Antibody Fv variants against a YdhG-like domain-containing protein

The target was a YdhG-like domain-containing protein from Actinomycetota.

Target sequence: MSKREVDSYIANQSEPNKSNLKLMRQLILEIEPTLKQGIAYGIPAFKLDKDVVCGIAARKNGCSFYPFSGSVLAALRTDLVKYKQTKSALHFQTPLPKTLVRKLMTQRMVQIMVKKKRK

Starting Fv, numbered sequentially along each chain: VH: QVQLVQSGAEVKKPGASVKVSCKASGYTFTNLFINWMRQAPGQGLEWMGWIYPLYGYTKYADKFQGRVTFTLDTSISTAYMELSRLRSDDTAVYYCARFNFYDLYFDYWGQGTLVTVSS VL: DVVMTQSPLSLPVTLGQPASISCRSSQSIVPTSIFTSLHWYLQKPGQSPQLLIYKISNRASGVPDRFSGSGSGTDFTLKISRVEAEDVGVYYCMQQTLATSTFGQGTKLEIK

This is the structural model for those sequences.
């Protein structure tokens, strides 16, 4: 995984998706600078050690944010009422608010932390 | 209105066990961690650990590992702390608190439960 | 593991005068991380602890502006610009991570 691969993915997108993905990458790394970026599952993804915390992708009409857990989206249902979603992705046309991205990432990291303590 | 209500004071002999309850109301019980702290007379606060009701997973502070158990009855939104093999230095007020992991602090506390261990 | 050290442990103050409490962590705290933060709690006589300052410098709801928090790295400070009678109690700093909580020893503030 590398920054260069993420740069290449974003550079190949059309506007406004290219600019929106640049801003989202910057925001994710501002929230948690220790994350490593790269390509996972064909999209830009941000990892803590071996665990994927989140990903972002361009789509035909807008962008998607992936918390890599449907239960993360469900736990934040009330915060997400004005956003279109699929089972595993949150759609956006403009960069998501910092407070919302922080909540999504935090919920996912709590899930990762508690699952590692299963034993 | 979020509220945590604890069970009443208890008097125990050394070697016995105690089980303190913490009934939550005013929010979805499975959403946030319940933490347990204690405070010996004239002493500071001491963290004992947490339980995450969504998964039933627990973490215990090293000092209490092997003597403390956190359990749940989700049907009545209640968390329990059981401390075994009681000693006189376990005399303390025991608190439950809700951990808001989005902001990383305890936002609501129970009223405390005095446990007296006397020889 | 993290050790939180408060100073002083006993703080007698004249009404209307400033007060300052120090807190030192054995490990550096990164305030922007979603992994860790530093908070201050106040426990008034006979009460449960209540949140006073969160994430180093943010006042909890209802906390008067005479309370302020500051610091970075391993060194943190709580200040009260003008002590009032209602400020009596024990002040705790606390390092919080997603997984663990560590309290300082407490500072007992009294009116002399």
């Amino acid at each position: 995984m590398s920054k260069r691969e993420v740069d290449s993915y974003i550079a190949n997108q059309s506007e406004p998706n290219k600019s929106n993905l640049k801003l989202m990458r910057q925001l994710i790394l501002e929230i948690e600078p220790t994350l490593k970026q790269g390509i996972a599952y064909g999209i830009p993804a941000f990892k803590l050690d071996k665990d994927v915390v989140c990903g972002i992708a361009a789509r035909k009409n807008g962008c998607s944010f992936y918390p890599f857990s449907g239960s993360v989206l469900a736990a934040l249902r009330t915060d997400l009422v004005k956003y279109k979603q699929t089972k595993s992705a949150l759609h956006f046309q403009t960069p998501l608010p910092k407070t919302l991205v922080r909540k999504l990432m935090t919920q996912r990291m709590v899930q990762i932390m508690v699952k590692k303590k299963r034993k | 209105q979020v509220q945590l209500v604890q069970s009443g004071a208890e008097v125990k002999k050394p070697g016995a066990s105690v089980k303190v309850s913490c009934k939550a109301s005013g929010y979805t019980f499975t959403n946030l961690f319940i933490n347990w702290m204690r405070q010996a007379p004239g002493q500071g606060l001491e963290w004992m650990g947490w339980i995450y009701p969504l998964y039933g997973y627990t973490k215990y502070a090293d000092k209490f590992q092997g003597r403390v158990t956190f359990t749940l009855d989700t049907s009545i939104s209640t968390a329990y702390m059981e401390l075994s093999r009681l000693r006189s230095d376990d005399t303390a007020v025991y608190y439950c608190a809700r951990f808001n992991f989005y902001d990383l602090y305890f936002d609501y506390w129970g009223q405390g439960t005095l446990v007296t261990v006397s020889s | 593991d993290v050790v939180m050290t408060q100073s002083p442990l006993s703080l007698p103050v004249t009404l209307g005068q400033p007060a300052s409490i120090s807190c030192r962590s054995s490990q550096s705290i990164v305030p922007t991380s979603i992994f860790t933060s530093l908070h201050w709690y106040l426990q008034k006589p006979g009460q449960s602890p209540q949140l006073l300052i969160y994430k180093i410098s943010n006042r909890a709801s209802g906390v008067p502006d005479r309370f302020s928090g500051s610091g970075s790295g391993t060194d943190f400070t709580l200040k009260i610009s003008r002590v009032e009678a209602e400020d009596v109690g024990v002040y705790y700093c606390m390092q919080q991570t997603l997984a663990t909580s560590t309290f300082g020893q407490g500072t007992k503030l009294e009116i002399k």

Every structure and binding outcome described here was computed, not measured.

Trial 1 put leucine in place of heavy-chain Tyr102, in CDR-H3, and the variant was predicted to bind far worse. The tyrosine had rested against the target's helical residues Leu76, Lys103 and Thr106 and hydrogen-bonded to its Gln107. Leucine has neither the broad ring nor the hydroxyl, which probably explains why the Fv could no longer be placed reliably on the target. The starting design remained the parent sequence.

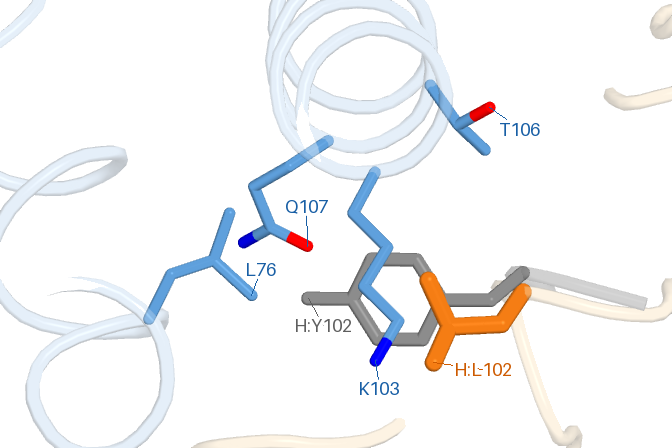
Leucine in place of heavy-chain Tyr102, with the old side chain gray, the new one orange, and target Leu76, Lys103, Thr106 and Gln107 blue. Here and below, any dashes link polar atoms that lie close in one sampled model; a bond that most other predictions lack is treated as absent in the text.

Trial 2 combined valine in place of heavy-chain Tyr52 with glutamate in place of heavy-chain Tyr102. By the model, binding was far less likely, and both mutations were dropped. Tyr52, in CDR-H2, had covered the target's Val110 and Val114. No dependable complex emerged, but a short valine may not reach that patch, and glutamate would replace the aromatic surface at 102 with a charge that is costly to bury.

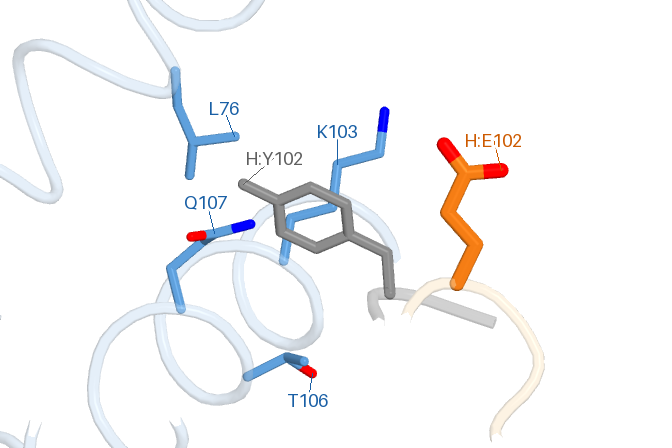
Glutamate in place of heavy-chain Tyr102, with target Leu76, Lys103, Thr106 and Gln107.

Trial 3 introduced arginine in place of heavy-chain Tyr102 and valine in place of light-chain Ile34. Predicted binding was far worse, so the parent sequence stood. Ile34, in CDR-L1, had lain against the target's Arg102, Met105 and Met109, with a backbone hydrogen bond to its Glu32. The new arrangement was uncertain. Valine would offer less packing surface, and the added arginine might be repelled by target Lys103, but the two effects could not be separated.

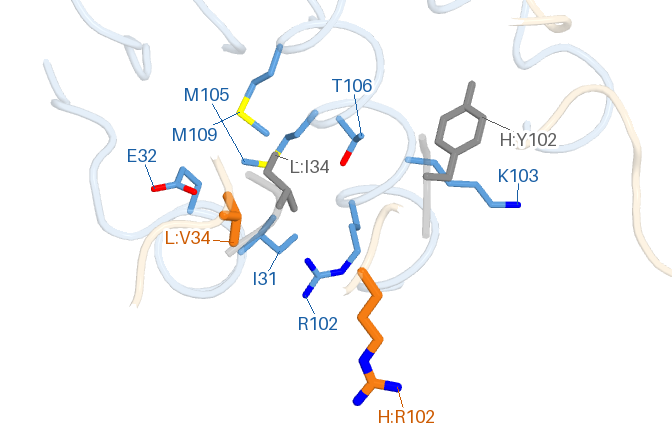
Valine in place of light-chain Ile34 and arginine in place of heavy-chain Tyr102, with target residues including Glu32, Arg102, Lys103, Met105 and Met109.

In trial 4, glutamate in place of heavy-chain Tyr52 and glycine in place of light-chain Ala99 gave a variant predicted to bind worse, which was set aside. In the parent sequence, Tyr52 met target Val110 and Val114, while Ala99, in CDR-L3, touched target Met113. The variant's contacts could not be trusted, but both mutations plausibly took nonpolar cover away from this hydrophobic helical face.

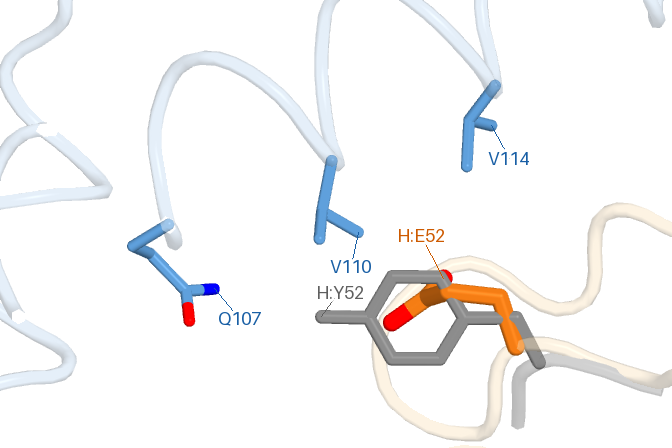
Glutamate in place of heavy-chain Tyr52, with target Gln107, Val110 and Val114.

Trial 5 tested tryptophan in place of light-chain Leu98, in CDR-L3. The model made this variant less likely to bind, and it was not kept. Leucine had sat against the target's Met109, whereas tryptophan yielded no well-defined complex. Since both are hydrophobic, the likely difficulty was fitting a large, rigid indole into the available space.

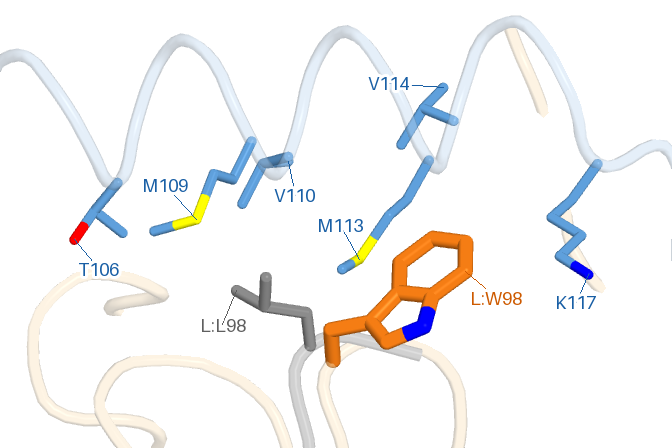
Tryptophan in place of light-chain Leu98, with target residues including Met109, Val110 and Met113.

Trial 6 paired glutamate in place of heavy-chain Tyr52 with leucine in place of light-chain Phe35. The pair was predicted to bind far worse and was discarded. Phe35, in CDR-L1, had spanned the target's loop residue Glu32, strand residue Leu48 and helix residue Met109. The new contacts were unresolved. As in trial 4, a carboxylate facing the target's valines was a plausible liability, though neither mutation was isolated.

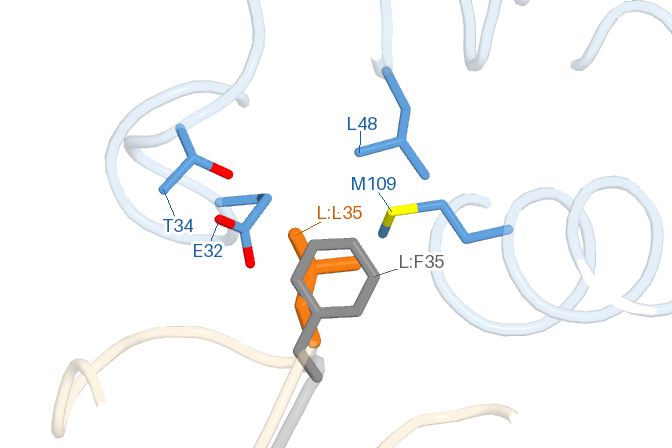
Leucine in place of light-chain Phe35, with target Glu32, Thr34, Leu48 and Met109.

Trial 7 used histidine in place of heavy-chain Tyr52 and asparagine in place of light-chain Ser33. Binding was far less likely, by the model, and the parent sequence was retained. Ser33, in CDR-L1, had hydrogen-bonded to the target's Glu32. Without a reliable structure the cause was open: the longer asparagine may have disturbed that bond, and histidine, smaller and more polar than tyrosine, may have covered the target's valines poorly.

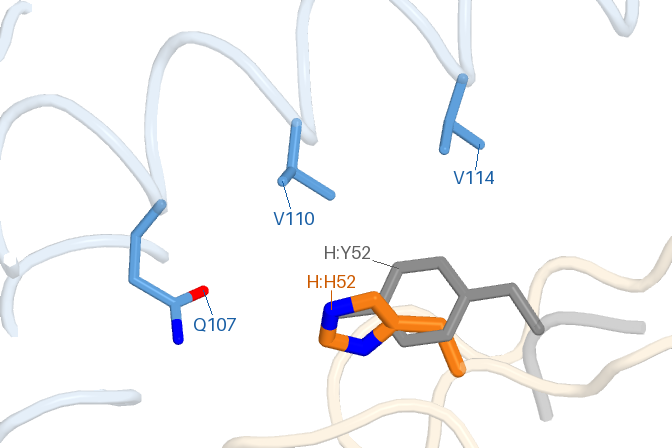
Histidine in place of heavy-chain Tyr52, with target Gln107, Val110 and Val114.

Trial 8 put glutamate in place of heavy-chain Asp103 and asparagine in place of light-chain Thr32. This variant was predicted to bind better and became the parent sequence. Neither acid at 103, in CDR-H3, made lasting contact with the target. In CDR-L1, Thr32 had formed a backbone hydrogen bond to target Arg102, whereas asparagine only grazed target Ile31, Glu32 and Pro33. Light-chain Ile34 also lost its contact with target Met109. These changes did not explain the gain.

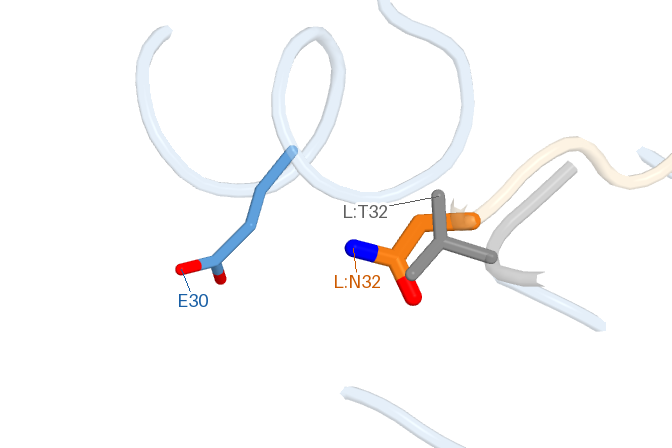
Asparagine in place of light-chain Thr32, with target Glu30.

In trial 9, aspartate in place of heavy-chain Tyr57, in CDR-H2, was predicted to bind far better and was carried forward. Both side chains touched the target's Val114, and heavy-chain Tyr102 gained a backbone hydrogen bond to target Arg102. In the starting design, Tyr57 had also reached target Arg118, which adjoins Lys117. An acid probably suited this positively charged stretch of helix, although no new salt bridge appeared at this step.

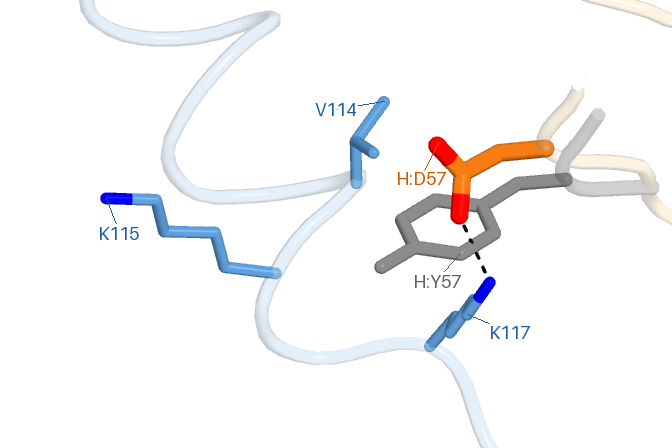
Aspartate in place of heavy-chain Tyr57, with target Val114, Lys115 and Lys117.

Trial 10 tested methionine in place of heavy-chain Phe33, in CDR-H1. Predicted binding was worse, so phenylalanine stayed. Its ring had pressed against the target's Val110 and Met113, which methionine only brushed. Heavy-chain Tyr55 picked up a contact with target Val114, apparently too little to compensate. A flat, rigid ring seemed to fill this spot better than a flexible chain.

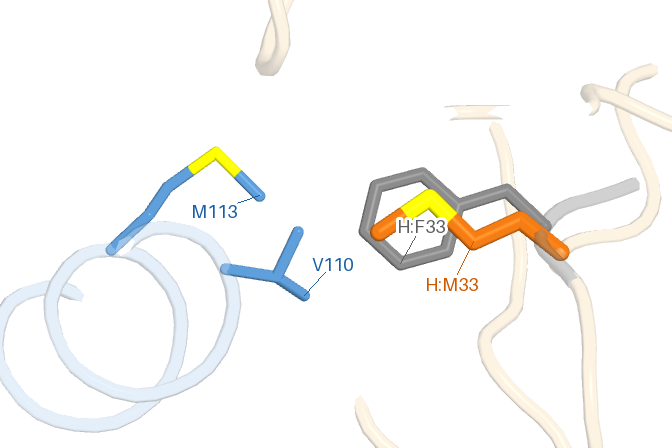
Methionine in place of heavy-chain Phe33, with target Val110 and Met113.

Trial 11 combined lysine in place of heavy-chain Asn31 with isoleucine in place of light-chain Phe35. By the model, the variant was more likely to bind, and it became the parent sequence. Position 31, in CDR-H1, had no persistent target contact before or after. Isoleucine kept the contacts with target Leu48 and Met109 but gave up the one with Glu32. Elsewhere, heavy-chain Asp57 now met target Arg118, light-chain Val30 met target Thr34, and light-chain Ile34 met target Thr106. The smaller side chain may have let the Fv settle closer, but the lysine could also have contributed.

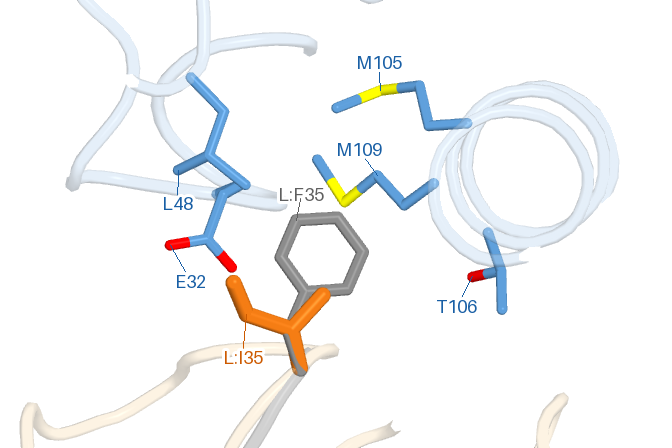
Isoleucine in place of light-chain Phe35, with target Glu32, Leu48, Met105, Thr106 and Met109.

Trial 12 introduced glutamate in place of heavy-chain Asp57 and leucine in place of light-chain Ile35. The variant was predicted to bind about as well as the parent sequence, which was kept. Asp57 had touched target Val114 and Arg118 and formed a salt bridge with the arginine, while glutamate retained only Val114. Heavy-chain Trp50 also lost contact with target Lys117. Leucine held on to target Leu48 and Met109 and added Glu32. Both mutations preserved chemical character, which may be why they mattered little together.

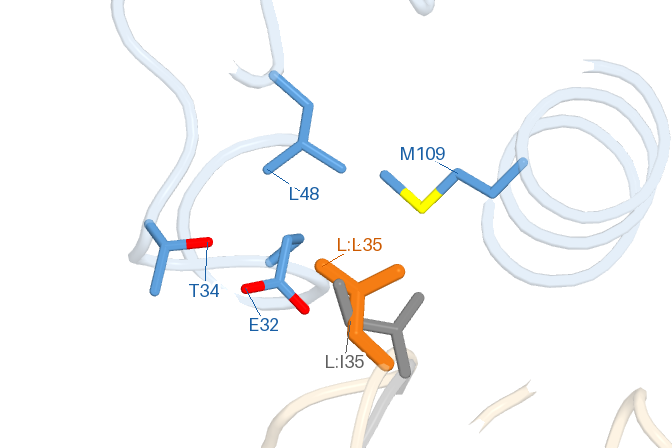
Leucine in place of light-chain Ile35, with target Glu32, Thr34, Leu48 and Met109.

In trial 13, arginine in place of heavy-chain Tyr52 and valine in place of light-chain Leu98 made binding far less likely, by the model. Neither was retained. Tyr52 had rested on target Val110, but arginine merely skimmed Val110 and Val114. Position 98 shifted from target Met109 and Val110 to Val110 and Met113. Heavy-chain Phe33 and Trp50 both traded target Met113 for Val114, Trp50 lost target Lys117, and light-chain Val30 gained target Pro33. This suggested that the Fv had slipped into a poorer fit on the helix, through either mutation or both.

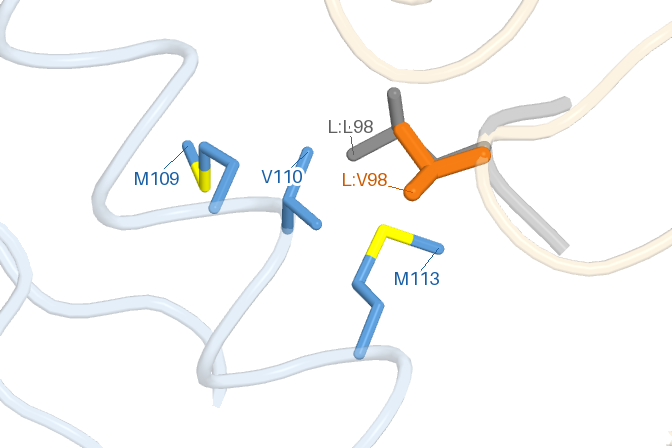
Valine in place of light-chain Leu98, with target Met109, Val110 and Met113.

Trial 14 put leucine in place of heavy-chain Tyr52 and glycine in place of heavy-chain Phe101. The variant was predicted to bind far worse and was dropped. Both rings had contacted the target's Val110, and Phe101, in CDR-H3, also lay against its Gln107. No convincing complex was obtained. Losing both rings probably uncovered much of that patch, and glycine may also have loosened the loop.

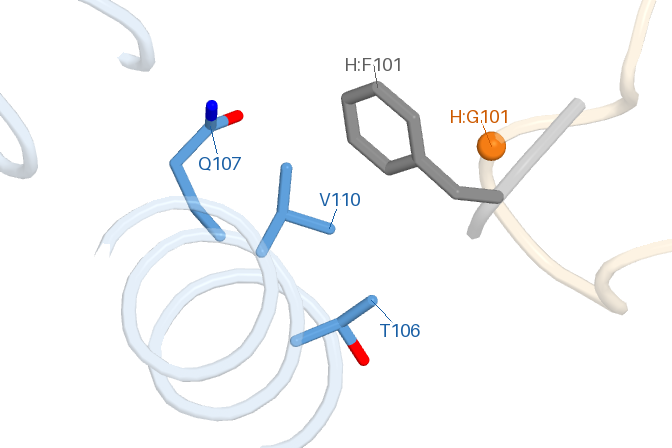
Glycine in place of heavy-chain Phe101, with the variant overlaid on the parent sequence's pose, beside target Thr106, Gln107 and Val110.

Trial 15 tested leucine in place of light-chain Ile35 alone. Predicted binding was essentially unchanged, and isoleucine stayed. Leucine again added target Glu32 to the contacts with Leu48 and Met109, while heavy-chain Asp57 stopped packing against target Arg118. Either aliphatic side chain therefore seemed adequate here, which suggested that the glutamate in trial 12 had also been roughly neutral.

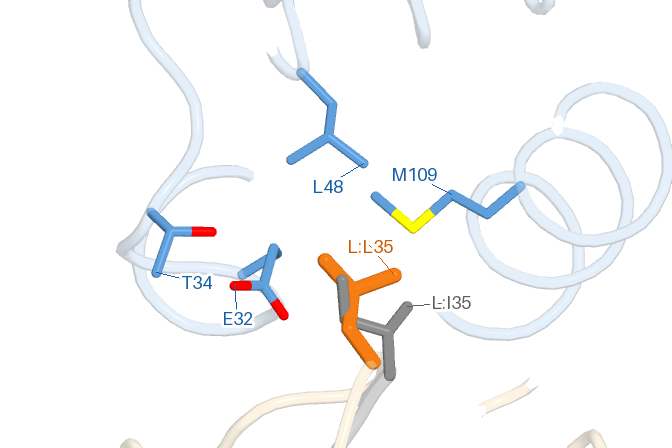
Leucine in place of light-chain Ile35, beside target Glu32, Thr34, Leu48 and Met109.

The best design overall came from trial 11. It carried heavy-chain Lys31, Asp57 and Glu103 with light-chain Asn32 and Ile35, had a confidently modelled interface, and was predicted to bind far better than the starting Fv.

Final sequence: VH: QVQLVQSGAEVKKPGASVKVSCKASGYTFTKLFINWMRQAPGQGLEWMGWIYPLYGDTKYADKFQGRVTFTLDTSISTAYMELSRLRSDDTAVYYCARFNFYELYFDYWGQGTLVTVSS VL: DVVMTQSPLSLPVTLGQPASISCRSSQSIVPNSIITSLHWYLQKPGQSPQLLIYKISNRASGVPDRFSGSGSGTDFTLKISRVEAEDVGVYYCMQQTLATSTFGQGTKLEIK

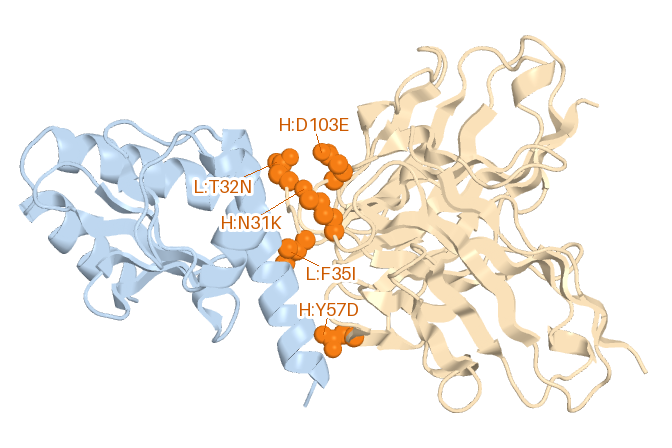
The whole final complex, with the target pale blue, the Fv pale orange, and the side chains that differ from the start as orange spheres.

The predictions favored aromatic cover for the target's helical face around Gln107, Val110 and Met113, supplied by heavy-chain Phe33, Trp50, Tyr52, Phe101 and Tyr102. Single mutations supported the ring at 33 and the tyrosine at 102, which both packed and hydrogen-bonded. Every variant lacking Tyr52 was predicted to bind worse, though each carried a second mutation. At heavy-chain 57, beside target Arg118, the model favored an acid, with aspartate forming a salt bridge in the final design.

On the light chain, the predictions favored modest aliphatic side chains: Ile34, isoleucine or leucine at 35, and Leu98 around target Met109, with Ala99 against target Met113. Light-chain Ser33 and Ile34 supplied the hydrogen bonds to target Glu32. The model disfavored tryptophan at light-chain 98, along with variants that replaced the central heavy-chain rings with smaller, flexible or charged residues.